Researcher: The target is a cytochrome from Enterobacteriaceae, possibly a single domain of it: MTNETKPLTDFDQMMKDLSAENKPVEFGKYTFYVRPMTVAEYNIHTENDDKLSRDEETIFRCTMNKDGSQMFTNIEQVKLLNVQLRRVLIGNIAHLTLYIDPAVFEKK

The starting minibinder is: SAREEIRRLFDEIAEVVRRNAEPEDAEDVVGFIDYVRERYENGLSSVEGLGLLADKLIHMAWFAMDDREAYNEAKSLILRLAELIALQ

Folding the sequences together gives this model.
Amino acid sequence: MTNETKPLTDFDQMMKDLSAENKPVEFGKYTFYVRPMTVAEYNIHTENDDKLSRDEETIFRCTMNKDGSQMFTNIEQVKLLNVQLRRVLIGNIAHLTLYIDPAVFEKK
Amino acid sequence: SAREEIRRLFDEIAEVVRRNAEPEDAEDVVGFIDYVRERYENGLSSVEGLGLLADKLIHMAWFAMDDREAYNEAKSLILRLAELIALQ
Repeated sequence: MTNETKPLTDFDQMMKDLSAENKPVEFGKYTFYVRPMTVAEYNIHTENDDKLSRDEETIFRCTMNKDGSQMFTNIEQVKLLNVQLRRVLIGNIAHLTLYIDPAVFEKK
Repeated sequence: SAREEIRRLFDEIAEVVRRNAEPEDAEDVVGFIDYVRERYENGLSSVEGLGLLADKLIHMAWFAMDDREAYNEAKSLILRLAELIALQ
């Protein structure tokens, strides 16, 4: 039986690089990390008419540990968050997802 | 005039958002509406730039709202706003 570490694929390397860029979000003395939604995740979010459910699912998918791993291991953990923290997390995820560099809309 | 209609649309969009989102979520969207209004009124963005900001506003509205029909109303108003701005 061989216990070899395989080299990262190009996809694996991309995911590692993107997790290192996750945005820190402060809440009291705690720090959370968030990433933007992917296109597929955005489509799932926007097609769900149940705001509570879509926000919980997006928080579940897009909230990271500092090391880039997913913070929540199941969605029931997200349901335990207080309202203010949920609002802060989803707001920051939305902001990252919809960000437009100001230079794109500045007058020439 | 088109400028008067554009000003009414900013107000009308804000009203739809306020009626159809939790107050704190509505404040975020209305704050962005006010940002876009400021850029329009003061000539701080091109027509194309205002179009991109209007597109972002449509997406922000859905993040705030819990009713698809209210969202479709807001979206329709925002698209009309963008159309009028593009004709300027």

Modeller: All structures and binding effects here come from prediction, not measurement.

Researcher: How does L52F, in the binder's third helix, change affinity for the target?

Modeller: It probably lowers it sharply. L52 only grazes the target's I100 and V104, and with phenylalanine there the binder has no reliable predicted pose. A rigid aromatic ring may be too bulky for this spot. The starting design remains the parent.

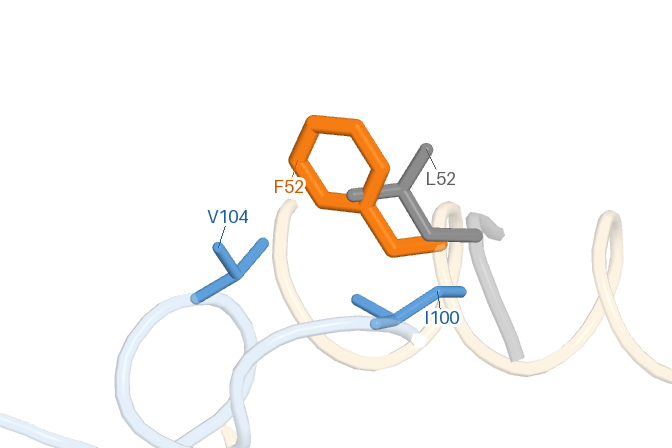
L52F near the target's I100 and V104, with the old side chain gray, the new one orange and target residues blue. The close-ups each come from a single predicted structure, whose polar contacts are dashed; only those that persist from model to model count as bonds in the text.

Researcher: Any binding benefit from S45A, in the loop before that helix?

Modeller: Yes, a predicted benefit. The serine hydrogen-bonds to the backbone of target F105, whereas alanine packs against that residue. The binder's R39 loses its contact with F105, but neighbouring S46 gains a backbone-to-backbone hydrogen bond with it. The small nonpolar side chain seems to let the loop lie more favorably along the target. This becomes the parent.

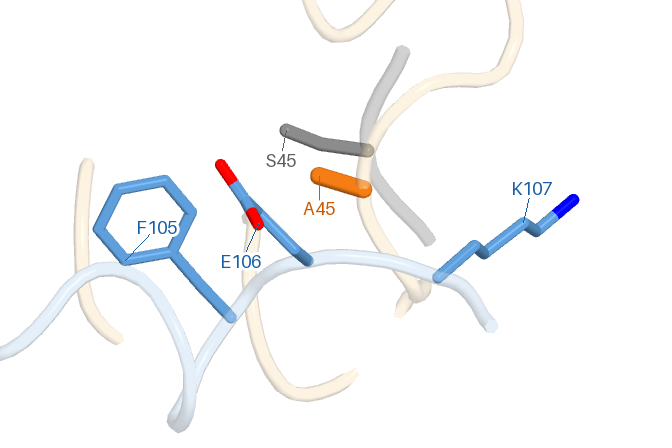
S45A beside the target's F105, E106 and K107.

Researcher: Is binding worse or better with S46T in that loop and W62R in helix 3?

Modeller: Better, as modelled. The binder's new T46 keeps the backbone bond to F105 and adds packing on target K107. At position 62, tryptophan packs against the target's T46, D49 and R54. Arginine keeps the T46 contacts and the backbone bond to R54, forms a salt bridge with D49 and hydrogen-bonds to the backbone of target N48. Nearby, binder R68 loses some contacts, while D25 gains a salt bridge with target K51.

Pairing with D49 plausibly outweighs having a positive charge near R54, though either mutation could be responsible. Both go into the parent.

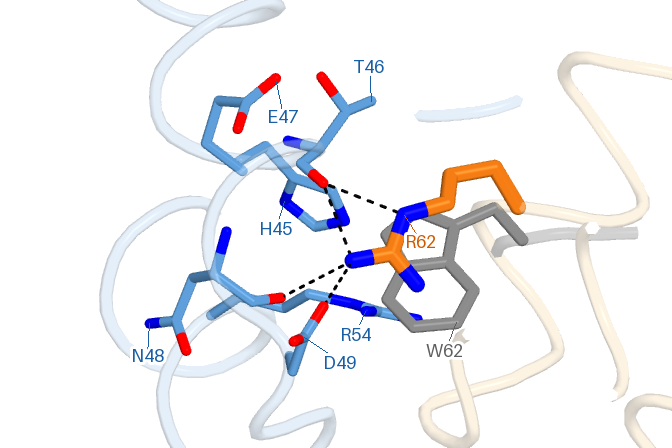
W62R among the target's T46, N48, D49 and R54.

Researcher: Give me a call on R68T, in helix 4: keep, cut, or indifferent?

Modeller: Cut; predicted binding worsens. R68 makes a salt bridge with target D49, and threonine offers only a hydrogen bond to it. That suggests this acidic loop prefers a long, positively charged partner to a short, neutral one.

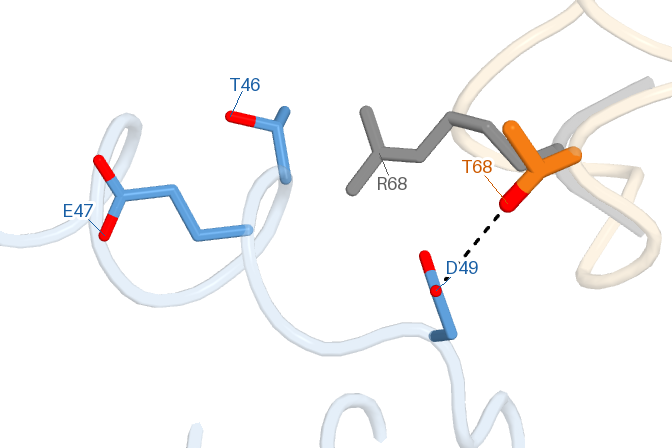
R68T near the target's T46, E47 and D49.

Researcher: What do L81M and E83D, further along helix 4, do to affinity?

Modeller: They probably leave it about unchanged. Neither position is in steady contact with the target before or after, so these conservative swaps have little to act on. The parent stays as it is.

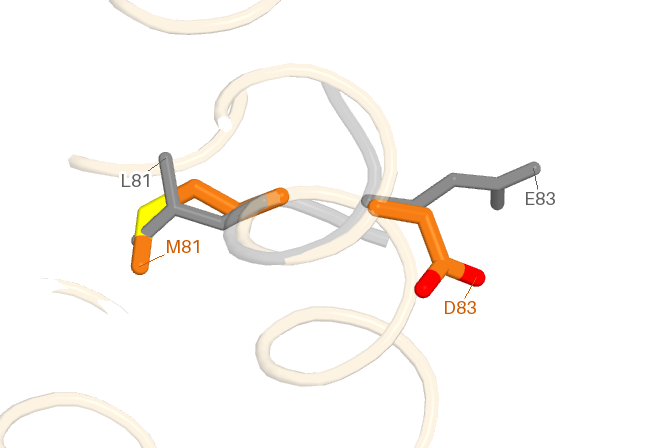
L81M and E83D, with no target residue close enough to draw.

Researcher: Any benefit from combining E24K in helix 2 with F63R and R68E?

Modeller: None. The set is a severe predicted liability, with no dependable pose. In the parent, E24 pairs with target R87 and R68 with target D49, so both reversals would bring like charges together. F63, in helix 3, nestles among the target's M37, Y42, H45, T46, A94 and L98, a largely nonpolar pocket where arginine would be costly to bury. Any of these could be the cause.

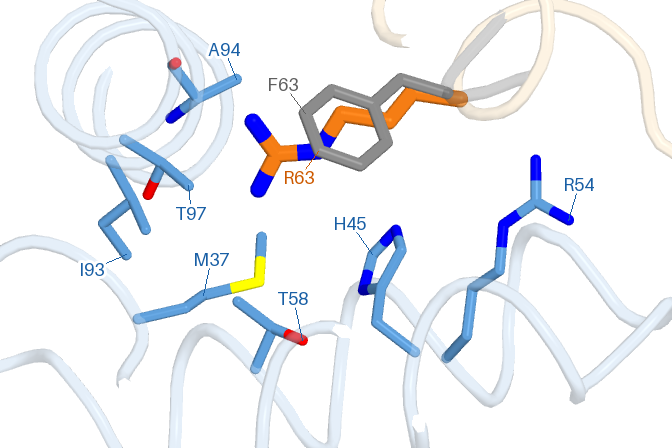
F63R laid onto the parent's pose, near the target's M37, H45, R54 and A94.

Researcher: Is binding worse or better with L52M plus D66R, in the loop after helix 3?

Modeller: Worse, in the prediction, so both are dropped. Methionine packs on target V104, which leucine only brushes. Position 66 rests against target K51 as either aspartate or arginine. A positive charge beside that lysine may be unwelcome, or the longer methionine may crowd its site, but the contacts don't settle which.

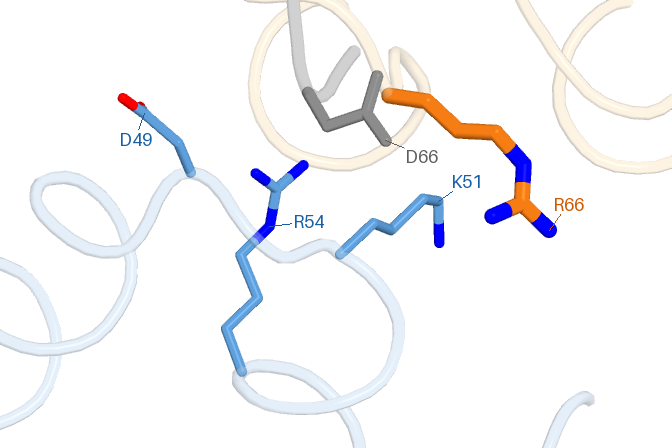
D66R beside the target's D49, K51 and R54.

Researcher: Keep, cut, or indifferent on E24D with the loop mutation L44P?

Modeller: Cut; computed binding weakens. Aspartate retains the salt bridge with target R87, but loses the packing and backbone hydrogen bond that E24 has there. Proline preserves the backbone bond to target K107 and adds packing on E106, while the binder's A45 comes off F105. Shorter reach at 24 or a stiffer loop at 44 could explain the decline.

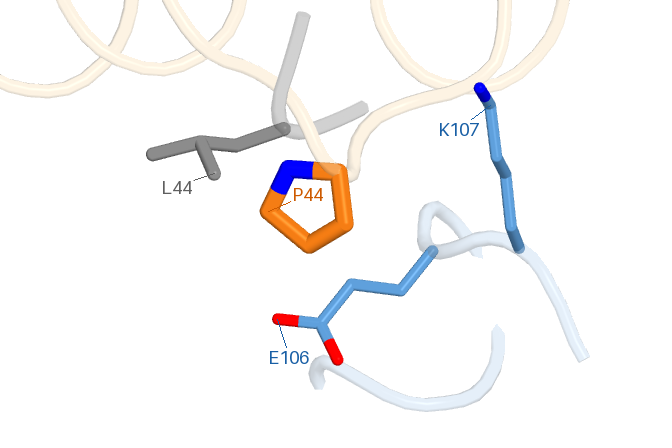
L44P next to the target's E106 and K107.

Researcher: How do D25E, in helix 2, and D66E change affinity?

Modeller: Probably very little. D25 forms salt bridges with the target's K51 and R87, while glutamate keeps only K51 and approaches the acidic target D55. Binder D28 also loses its salt bridge with R87. E66 still packs on K51 and adds a hydrogen bond to its backbone, but sits near target D50, another like charge. Gains and losses may cancel, and neither mutation is adopted.

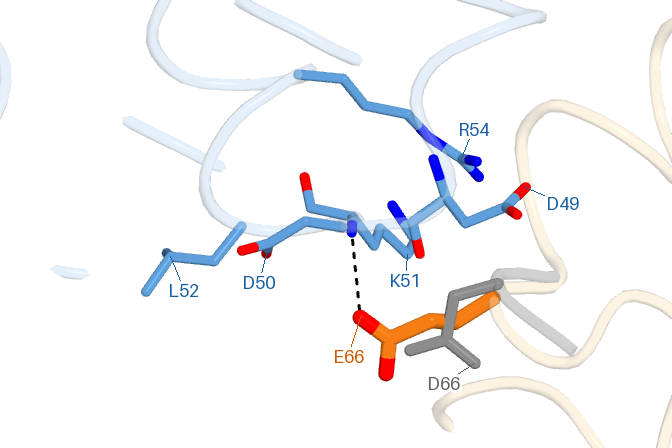
D66E among the target's D49, D50, K51 and R54.

Researcher: Is there a binding benefit from R62W together with D66G?

Modeller: No, the pair is predicted to hurt. Tryptophan restores packing on the target's D49 and R54, but gives up the D49 salt bridge and the hydrogen bond to N48. Glycine hardly reaches target K51 and may loosen the loop. The result fits a preference for arginine at 62, although glycine could share the blame. The parent keeps R62 and D66.

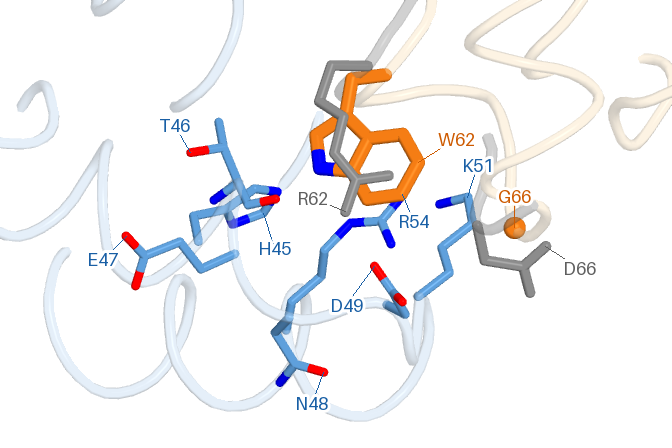
R62W and D66G near the target's T46, N48, D49, K51 and R54.

Researcher: Better or worse with D28N in helix 2 and A64L at the end of helix 3?

Modeller: Far worse as modelled, with no credible pose, so neither stays. Asparagine removes the charge that D28 uses to pair with target R87. A64 sits just at the edge of the target's K51 and R54, where a leucine might not fit. Their separate effects can't be read from this design.

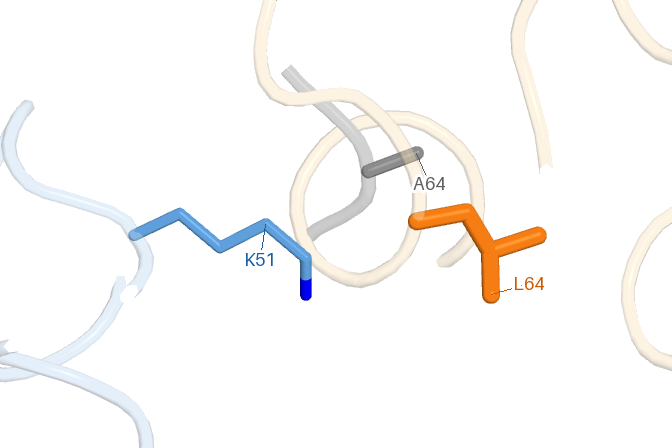
A64L beside the target's K51.

Researcher: What's your call on G49D, in helix 3, with F63Y and R68Y?

Modeller: Cut; predicted binding falls steeply and the pose becomes uncertain. The binder's G49 lightly touches target F105, and aspartate would put a charge near that ring. Tyrosine at 63 adds a hydroxyl to the mostly nonpolar pocket, and tyrosine at 68 cannot form the salt bridge with the target's D49. Each is a plausible culprit.

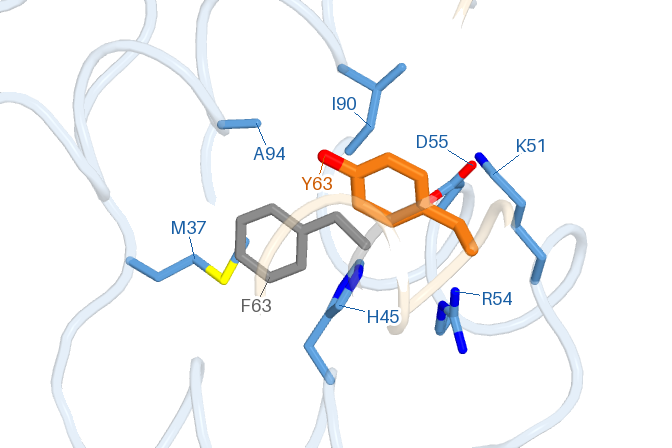
F63Y laid onto the parent's pose, near the target's M37, H45, D55, I90 and A94.

Researcher: How does D66H alone affect affinity?

Modeller: It probably leaves it much the same. Histidine packs on target K51 just as aspartate does. Binder F63 picks up a backbone hydrogen bond to K51, and R68 some packing on target D49, without a clear net gain. Position 66 apparently doesn't need its negative charge. The parent is unchanged.

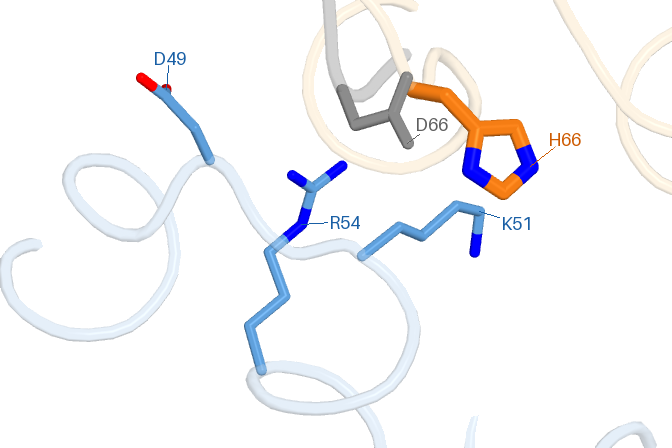
D66H beside the target's D49, K51 and R54.

Researcher: Any benefit from G49N by itself?

Modeller: None; it's a large predicted liability. Asparagine does hydrogen-bond to the backbone of target F105, but the binder's adjoining loop loses its hold. L44 loses its backbone bond to target K107, A45 its packing on F105, and T46 its backbone bond to F105. Glycine probably leaves the room that this stretch of the target needs to lie close, so it stays.

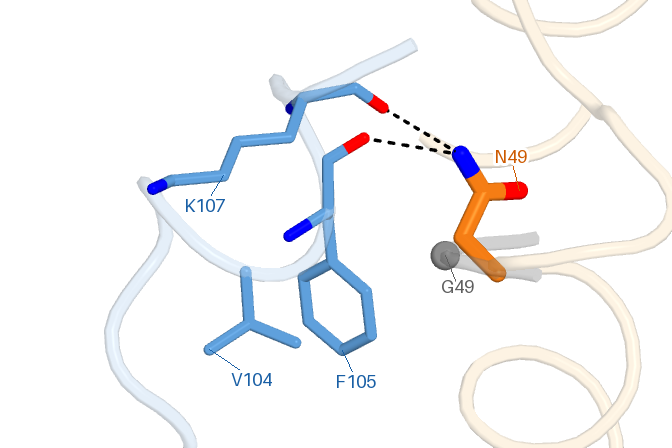
G49N near the target's V104, F105 and K107.

Researcher: Is binding worse or better with Y35F, in helix 2, and R62E?

Modeller: Much worse by prediction, and no trustworthy pose emerges. Y35 packs on target F105, and phenylalanine keeps the ring but drops the hydroxyl. Glutamate at 62 would face target D49 with a like charge in place of a salt bridge. That reversal looks the likelier cause, though it isn't isolated. Both are discarded.

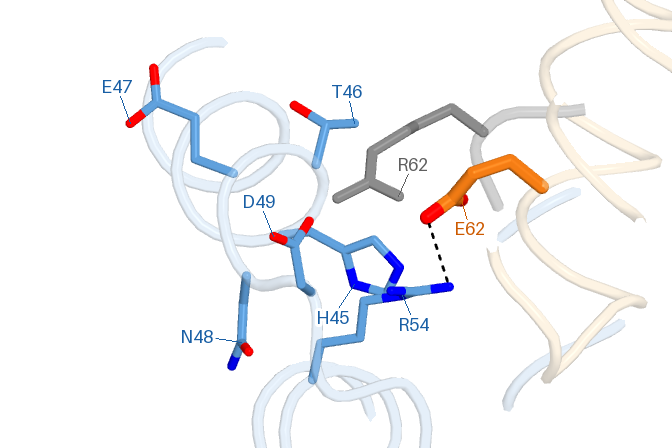
R62E among the target's T46, E47, D49 and R54.

Researcher: Keep, cut, or indifferent on D28V, F63M and D66S together?

Modeller: Keep; predicted binding improves, making this the parent. Methionine at 63 still packs on the target's M37, Y42, H45 and A94. It loses contact with the target's T46 and L98, but adds a backbone hydrogen bond to K51 alongside the one to R54. V28 gives up the salt bridge with target R87, binder E24 loses its backbone bond there, and S66 only skims the target.

A flexible nonpolar side chain may settle into the pocket more comfortably, but the contacts don't clearly explain the gain, and no single mutation can be credited.

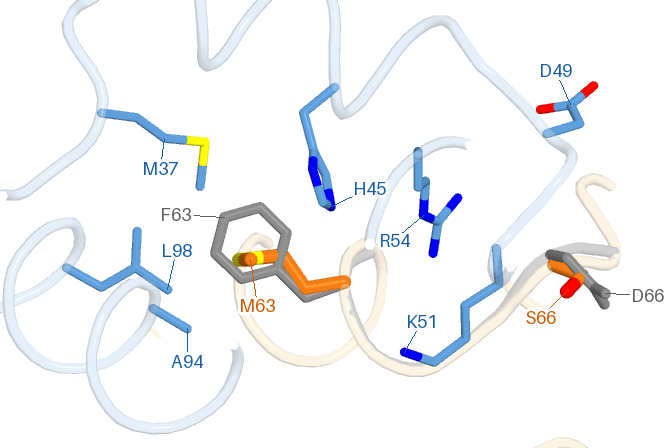
F63M and D66S among the target's M37, H45, K51, R54, A94 and L98.

Researcher: Which design comes out best overall?

Modeller: That one. It carries D28V, S45A, S46T, W62R, F63M and D66S, has a confidently modelled interface, and is predicted to bind far better than the start.

Its sequence is: SAREEIRRLFDEIAEVVRRNAEPEDAEVVVGFIDYVRERYENGLATVEGLGLLADKLIHMARMAMSDREAYNEAKSLILRLAELIALQ

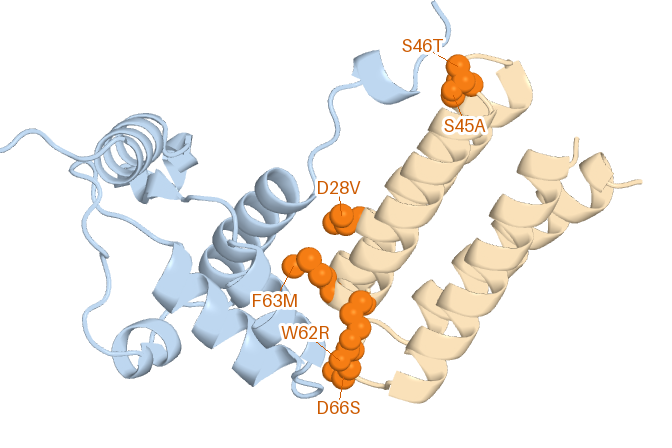
The whole final complex, with the target pale blue, the binder pale orange and side chains that differ from the start as orange spheres.

Researcher: So what does this target want from a binder?

Modeller: The predictions favor a nonpolar side chain at binder position 63, with methionine in the best design, filling the pocket formed by the target's M37, Y42, H45 and A94. Beside it, binder H59 hydrogen-bonds to Y42 and K56 packs on L98 and I100, though neither is varied here.

Around target F105, they favor a close fit: packing from the binder's Y35, A45 and L53, backbone hydrogen bonds from its L44 and T46, and glycine at 49 to leave space.

They also favor matched charges, with arginines at binder positions 62 and 68 facing target D49, and acidic residues at 24 and 25 facing target R87 and K51. Position 66 is fairly tolerant, and the salt bridge from 28 appears dispensable.

The clearest things to avoid are asparagine at binder position 49, an aromatic ring at 52 and trading R68 for a short neutral residue. Charge reversals at 24, 62 or 68, polar groups at 63 and extra bulk at 64 also look unfavorable in the predictions, though they appear only alongside other mutations.